Biochemist: The target is a bacterial DinB-like domain-containing protein: MMDSLEHKKYPIGKFEYAGEITDQHIDQYIGTIKNFPTKLKDAIRNFSDDMLDTQYRMDGWTVRQLVSHLADSHMQSFSRFKLALTEDNPTIKPYDEAKWAELQDCRNEPVKASLMILDGLHCRWTHLLKTMTNKDFERTFFHPEHNKKIYLRDNVAFYAWHCRHHLAHIESLIKEKGWA

The starting design is a 70-residue minibinder: SELEERLEDAGFDPAVVRRLFPGSPDEVEALIEAAEEDDREAFDEALEDLYDANPNSLAADMLLYQMQNR

Here is the predicted structure of the unmutated complex.
């Protein structure tokens, strides 16, 4: 049983899997990514502007900024999949997610726009993922900030976790504030 | 050490970690030092501190994710 402090820091618990990523794991990750936009919409369906402008965790973004970050980061990831599938270990361009989140389309935009982006994006993203072979999942892109190749197999696992991680942050905020 | 190897394998060697978290130098040095000493308890504490200090960092999310693998 997780204690309440660890739950706030790790809202879905620590990542427990340490073994090789199997085809079944990849199918589960694709399912997580596919279902995420609906779960996010359901979680914030009745949020007022005041609720959206509440920080999702101490010193963190507002929920509004977090939703925009999810759209932005997942667009970047989707593009990186397409680059890695069409080029040999392409170098991607890092971006400053904190500075992007302060731009007006993130800070003050109605969340509907970002939710619509996620709907279309995750539909196309999971379509692509479902067509990828095991050899495709062994393809890489180069991340210059980390000076490292990133395997698509590991990247899909990370973004499935990323979906669950931030959804759990929102759900924990709802419980903490009594908004349910 | 084993922790140093895991950091480097995840793409977080000391130079990278210092560059990615310039606003958290104490947390970064604690993490690096714990890794050099292969001190898992100190490492987990430093990782938690670094994650808490960088709530809007995808790099912190990636580091947390990578170090949770067993």
């Amino acid at each position: 049983m997780m204690d309440s402090l660890e739950h706030k820091k790790y809202p879905i618990g620590k990542f427990e899997y340490a073994g090789e990523i199997t085809d079944q794991h990849i199918d589960q990750y694709i399912g997580t990514i596919k279902n995420f936009p609906t779960k996010l919409k359901d979680a914030i369906r009745n949020f007022s502007d005041d609720m959206l402008d509440t920080q999702y965790r101490m010193d963190g973004w507002t929920v509004r900024q977090l939703v925009s970050h999810l759209a932005d980061s997942h667009m970047q990831s989707f593009s990186r999949f397409k680059l890695a599938l069409t080029e040999d270990n392409p170098t991607i361009k890092p971006y400053d997610e904190a500075k992007w989140a302060e731009l007006q389309d993130c800070r003050n935009e109605p969340v509907k726009a970002s939710l619509m982006i996620l709907d279309g994006l995750h539909c196309r993203w999971t379509h692509l993922l479902k067509t990828m072979t095991n050899k495709d999942f062994e393809r890489t892109f180069f991340h210059p900030e980390h000076n490292k190749k990133i395997y698509l197999r590991d990247n899909v696992a990370f973004y499935a976790w990323h979906c669950r991680h931030h959804l759990a942050h929102i759900e924990s905020l709802i419980k903490e504030k009594g908004w349910a | 050490s084993e922790l140093e190897e895991r950091l480097e394998d995840a793409g977080f060697d000391p130079a990278v970690v210092r560059r990615l978290f310039p606003g958290s130098p104490d947390e970064v040095e604690a993490l690096i030092e714990a890794a050099e000493e292969d001190d898992r308890e100190a490492f987990d504490e430093a990782l938690e501190d670094l994650y808490d200090a960088n709530p809007n960092s995808l790099a912190a999310d990636m580091l947390l994710y990578q170090m949770q693998n067993r």

How does it sit?

Structural biologist: The structures and binding effects here are all computed, so however plausible, they remain unmeasured. The binder's fifth helix lies against target Y10, E97, A157, F158 and W161, and the loop before it meets target Y56 to W61. On the fourth helix, binder E48 and D52 form salt bridges with target K9, and D52 also with target R57. The first two helices and their connecting loop reach target E145, H146 and K148, while the tail rests near target F15.

Biochemist: Take the binder mutations L20N, A59K, D61Y and Y65F. L20 rests against target E145, and A59 grazes target E97. D61 meets target W161 and hydrogen-bonds to H166, while Y65 lies on target A157, F158 and W161. How would you characterise their impact on the bound state?

Structural biologist: It is predicted to be greatly destabilised, with no reliable pose, so the start remains the parent sequence. A bulky tyrosine at 61 might crowd the interface, but no mutation can be singled out.

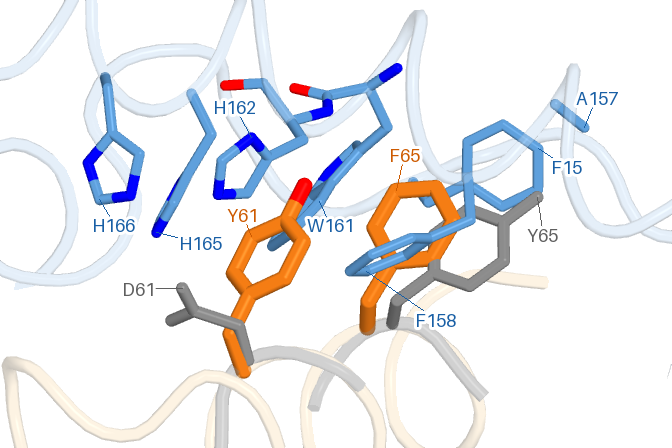
D61Y and Y65F laid onto the earlier pose near target F158, W161 and H166, with old side chains gray, new ones orange and target residues blue. Here and below, any dashes link polar atoms that lie close in one sampled model; a bond that most other predictions lack is treated as absent in the text.

Biochemist: How would binding shift with L20K and Y65F, replacing that same leucine by target E145 and tyrosine by target F158?

Structural biologist: It would probably strengthen, and this variant becomes the parent sequence. K20 forms a salt bridge with target E145. F65 keeps the tyrosine's partners and adds target F15, while binder D61 gains target F158. Lysine plausibly suits an acidic neighbour, and phenylalanine a nonpolar patch, though their contributions can't be separated.

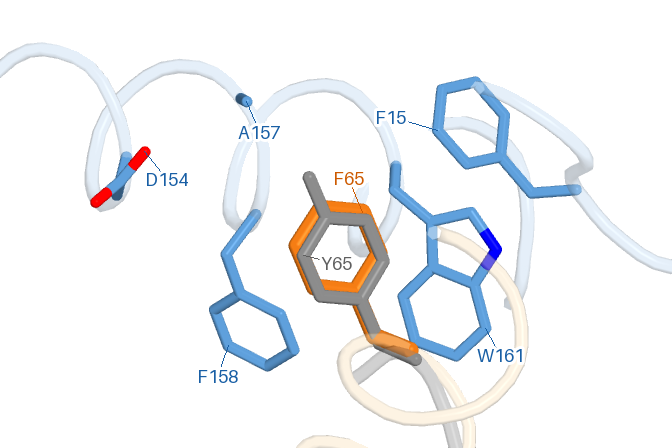
Y65F among target F15, A157, F158 and W161.

Biochemist: Would G11Q, Y51A, N56Y and F65M make the binder better? G11's backbone bonds to target H146, and Y51 engages target R57, H165 and H169. N56 meets target G60 and bonds to the W61 backbone, and F65 occupies that nonpolar patch.

Structural biologist: Probably not; it looks far worse, and no convincing complex emerges. Alanine can supply neither Y51's ring nor its hydroxyl, which may matter, but the other mutations could contribute too.

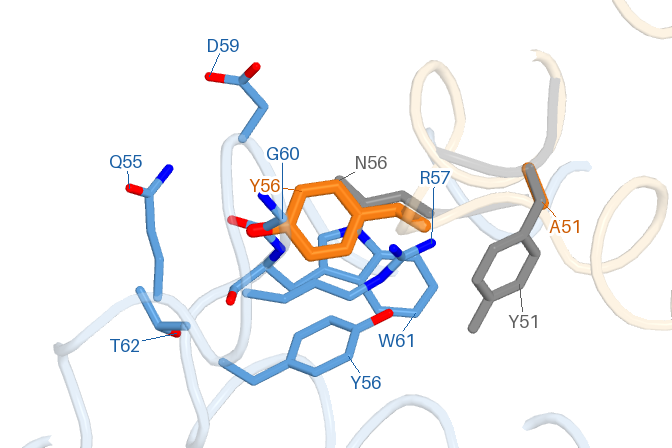
N56Y and Y51A laid onto the earlier pose near target R57, G60 and W61.

Biochemist: Would L58M, M62F, Q68G and N69P count as affinity-maturing? L58 contacts target E97 and F158, and M62 target F158. Q68 meets target K14 and F15, bonding to the latter's backbone, and N69 also touches target F15.

Structural biologist: Yes, predicted affinity rises, and all are carried forward. M58 keeps the backbone bond to target E97 and extends its reach to target H69, Y159 and H162. F62 adds target H146 and I150. G68 only brushes target F15, P69 rests on target Y10, and binder D61 loses its bond to target H166. Fuller packing around target F158 probably outweighs the lost hydrogen bonds.

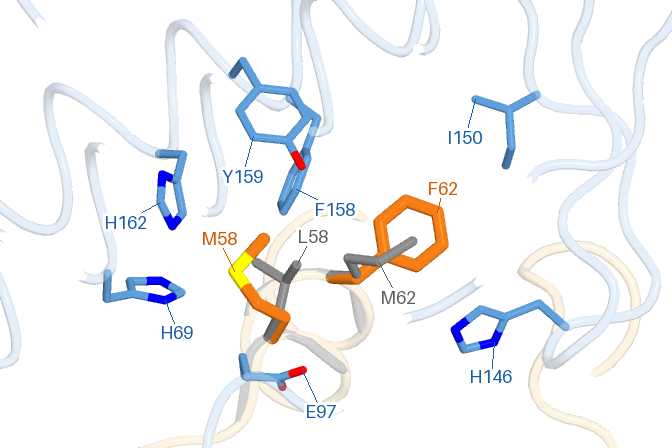
L58M and M62F with target H69, E97, H146, I150, F158, Y159 and H162.

Biochemist: E37, in the third helix, has no lasting contact with the target. What does E37A do to the bound state?

Structural biologist: It is predicted to be stabilised, so A37 joins the parent sequence. The alanine makes no steady contact either, although binder R70 gains a hydrogen bond to the target F15 backbone. Alanine may favour the helix, but the contacts don't explain how the effect arises.

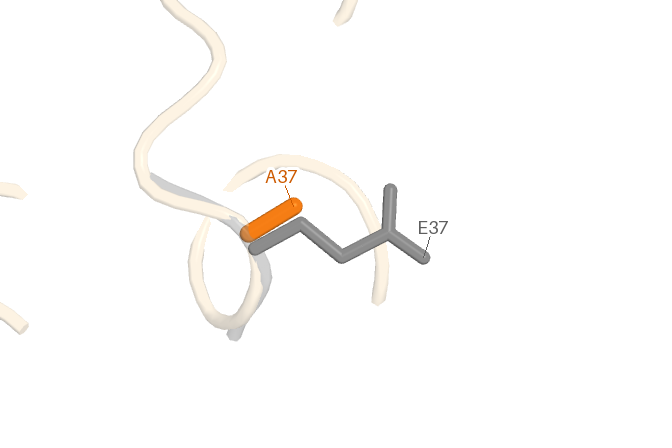
E37A, with no target residue close enough to draw.

Biochemist: How would binding shift with G23D in a loop and D49A in the fourth helix? Neither original residue holds on to the target.

Structural biologist: It would likely weaken. The replacements stay out of contact, while binder F62 loses target H146 and binder R70 its bond to target F15. The effect seems indirect and could come from either mutation.

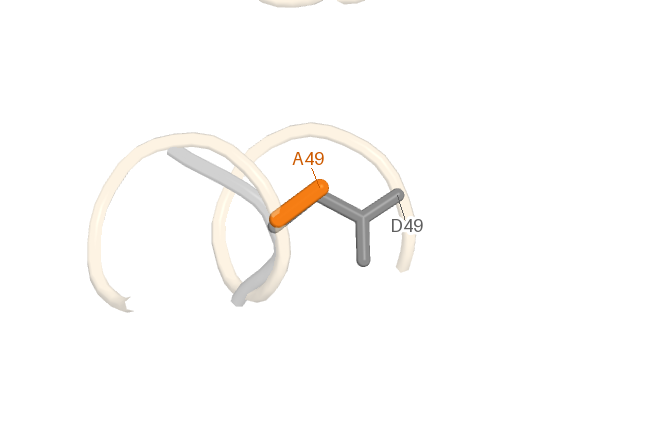
D49A, with no target residue in drawing range.

Biochemist: Would D13G improve the binder? D13 sits in the first loop, without a regular target partner.

Structural biologist: Probably not; it looks worse. G13 has no partner either, and binder R70's bond to target F15 disappears. Glycine might loosen the loop that presents binder G11 and F12, but the contacts don't show that.

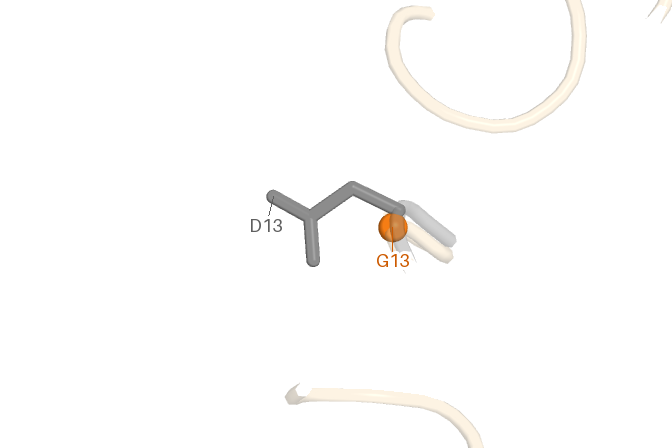
D13G, with no target residue near enough to show.

Biochemist: E4, in the first helix, also lacks a steady contact. Is E4R an affinity-maturing change?

Structural biologist: No, it sharply erodes predicted affinity. R4 doesn't engage the target, yet binder G11 and F12 both lose target H146, and the backbone bond to target K148 passes from binder D9 to A10. Reversing the charge may displace this end of the binder.

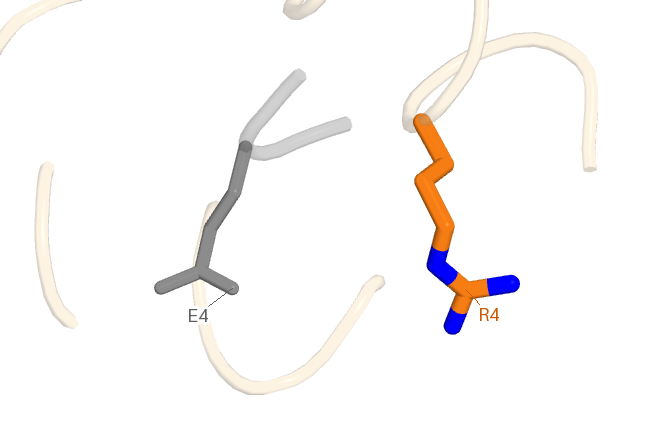
E4R, with the old binder laid onto the new pose and no target residue close enough to draw.

Biochemist: What is the impact of I32L on the bound state? I32 is in the third helix and makes no persistent target contact.

Structural biologist: The model has it destabilised. L32 stays off the interface, but binder F62 loses target H146 and I150, and binder Y51 loses a hydrogen bond to target R57. Moving a side-chain branch perhaps alters how the binder's helices fit together.

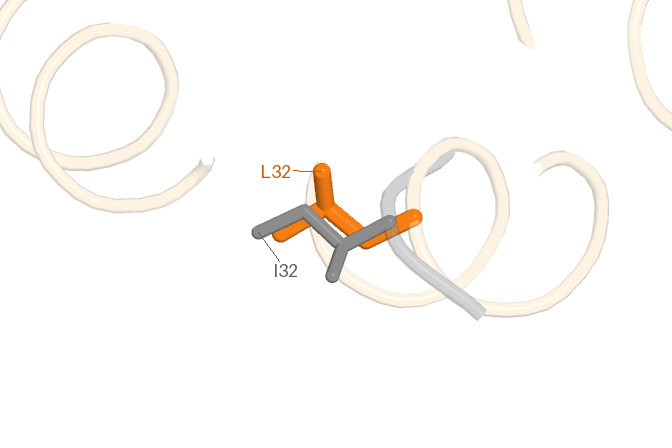
I32L, with no target residue close enough to appear.

Biochemist: How would binding respond to R19K and A60Q? R19 hydrogen-bonds to the target E145 backbone, while A60 has no stable partner.

Structural biologist: It would likely weaken. Neither new residue holds a contact. Binder Y51 also loses hydrogen bonds to target R57 and H165, and binder R70 its bond to target F15. Lysine keeps the charge but may lack arginine's reach and bonding geometry, though A60Q could share the blame.

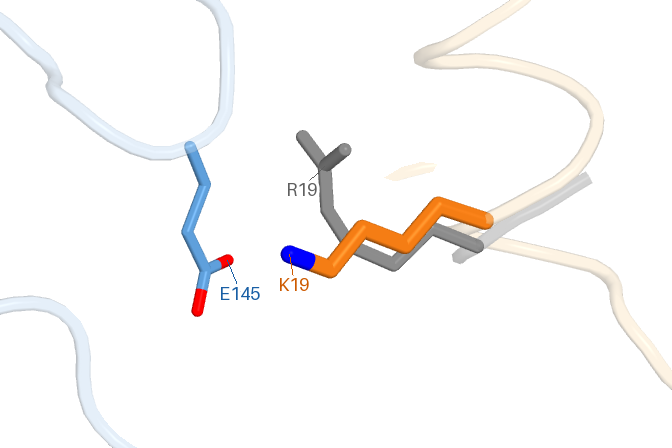
R19K beside target E145.

Biochemist: Would R6Y, G11P, F12K and R70K make a better binder? R6 has no steady contact, G11 and F12 engage target H146, and R70 bonds to the target F15 backbone.

Structural biologist: Probably not; it looks much worse, with no trustworthy pose. Proline restricts the backbone and lysine removes an aromatic ring, so the loop against target H146 may suffer, though the cause isn't isolated.

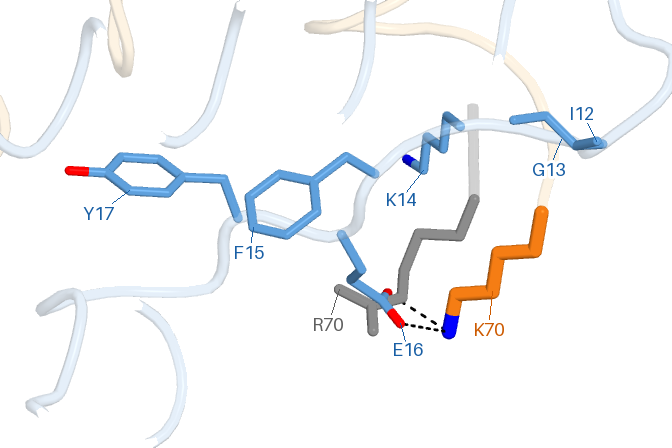
R70K near target K14, F15, E16 and Y17.

Biochemist: Would D13G with G23D mature affinity? Both replace loop residues without lasting target contacts.

Structural biologist: No, predicted affinity falls. Neither gains a contact, and binder R70 switches its bond from the backbone of target F15 to that of Y17. D13G is unfavourable alone, and G23D doesn't rescue it.

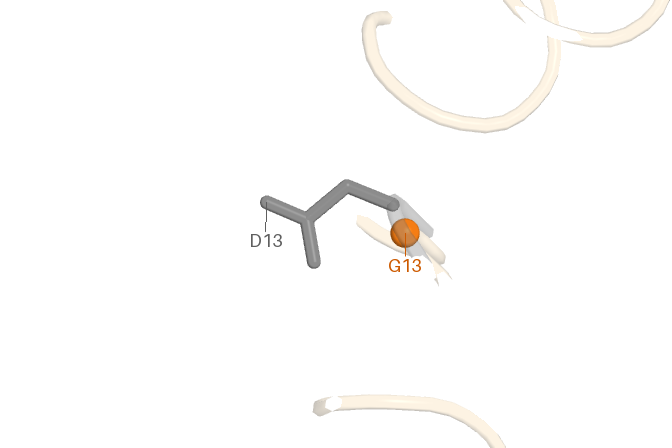
D13G, with no target residue within drawing distance.

Biochemist: How does the bound state fare with R6A, R40K, E48R and L64Y? Neither arginine has a steady contact, E48 pairs with target K9, and L64 lies against target Y10 and W161.

Structural biologist: It is predicted to be strongly destabilised. A6, K40 and R48 hold no contacts, and Y64 keeps only target Y10. Binder Y51 loses packing with target H165 and its bond to H169, and binder F62 loses target H146. A positive charge facing target K9 and an oversized ring at 64 are both plausible causes.

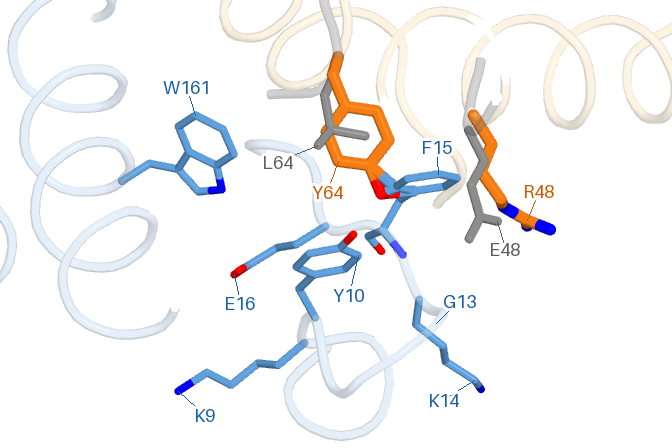
L64Y and E48R near target K9, Y10 and W161.

Biochemist: How would binding shift with M58I? M58 nestles among target H69, E97, F158, Y159 and H162.

Structural biologist: It would likely weaken a great deal. I58 keeps target E97, including the backbone bond, and F158, but loses the rest, while binder F62 loses target H146. Isoleucine reaches only what the original leucine did, suggesting that this pocket needs methionine's long, unbranched chain.

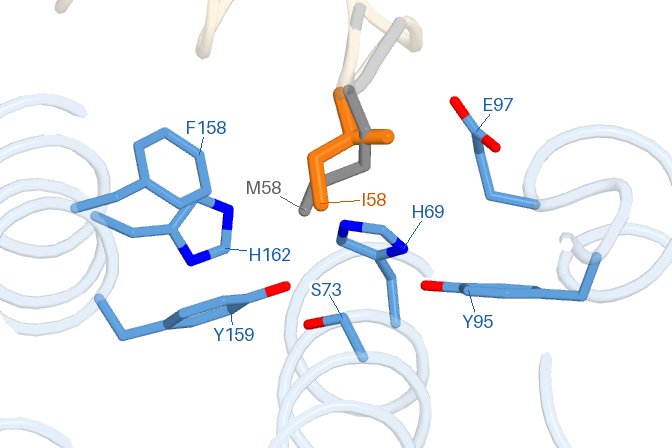
M58I among target H69, E97, F158, Y159 and H162.

Biochemist: Would D52E be an improvement? D52 forms salt bridges with target K9 and R57.

Structural biologist: Probably not; it looks worse. E52 keeps target R57 but loses K9, and binder F62 slips from target H146 and I150. The charge is unchanged, so the extra length probably misplaces the carboxylate.

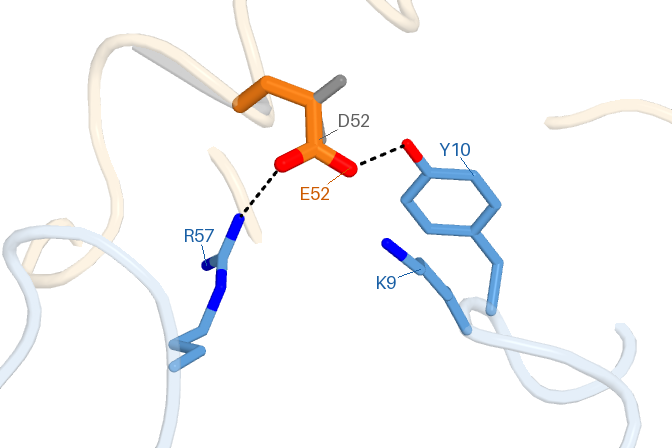
D52E with target K9, Y10 and R57.

Biochemist: Are R6L, R19Q, Y51H and D61N affinity-maturing together? R6 has no regular partner, and R19 bonds to target E145. Y51 engages target K9, R57, H165 and H169, and D61 rests on target F158 and W161.

Structural biologist: No, predicted affinity drops steeply, and the pose becomes unreliable. Histidine may be too short to reproduce Y51's hydrogen bonds, but the other mutations confound that reading.

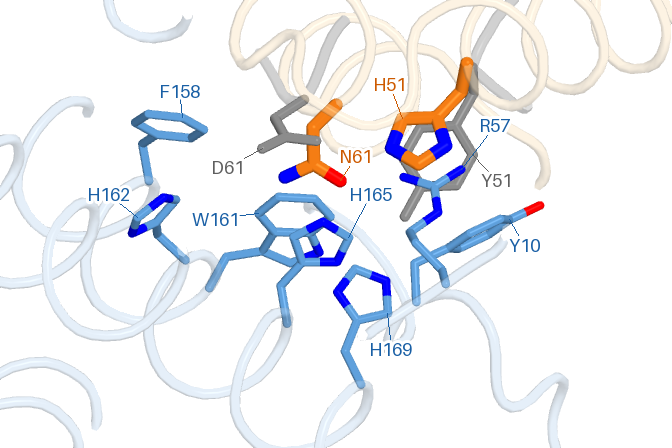
Y51H and D61N laid onto the earlier pose near target R57, F158, W161, H165 and H169.

Biochemist: What happens to the bound state with E4R and I32L together, again replacing residues without steady target contacts?

Structural biologist: It is predicted to be greatly destabilised. Both stay off the interface. As with E4R alone, binder G11 and F12 lose target H146, and A10 replaces D9 at target K148. Binder V16 now touches target H146, apparently without compensating.

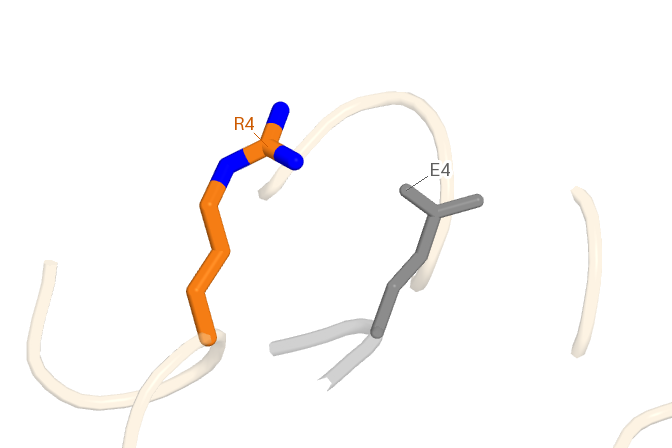
E4R, with the old binder laid onto the new pose and no target residue in drawing range.

Biochemist: Which design comes out best overall?

Structural biologist: The one carrying L20K, E37A, L58M, M62F, Y65F, Q68G and N69P, which has a confidently modelled interface and is predicted to bind far better than the start.

Its sequence is: SELEERLEDAGFDPAVVRRKFPGSPDEVEALIEAAEADDREAFDEALEDLYDANPNSMAADFLLFQMGPR

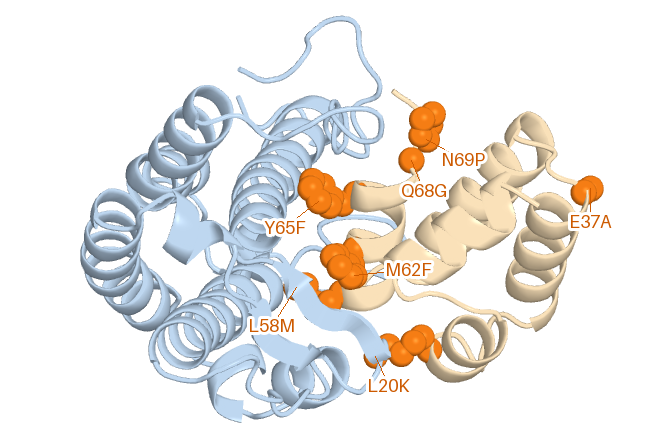
The final complex, with the target pale blue, the binder pale orange and side chains that differ from the start as orange spheres.

Biochemist: So what does this target want from a binder?

Structural biologist: The predictions favour nonpolar packing around target F158 and W161. Methionine at binder position 58 has the clearest support, reaching target H69, Y159 and H162. Phenylalanines at 62 and 65 and leucine at 64 extend that surface, although each is tested only alongside other mutations.

Around it, they favour well-placed polar groups. Binder E48 and the short D52 complement target K9, with D52 also holding target R57, and binder R19 and K20 meet target E145. Binder Y51 bonds to target R57, H165 and H169, binder P55 and N56 fit the target loop from Y56 to W61, and binder G11 and F12 hold target H146.

They disfavour isoleucine at binder position 58, a longer acid at 52 and possibly a positive charge at 48. Positions away from the target matter too: alanine is preferred over glutamate at 37, while E4R, D13G and I32L are each predicted to weaken binding.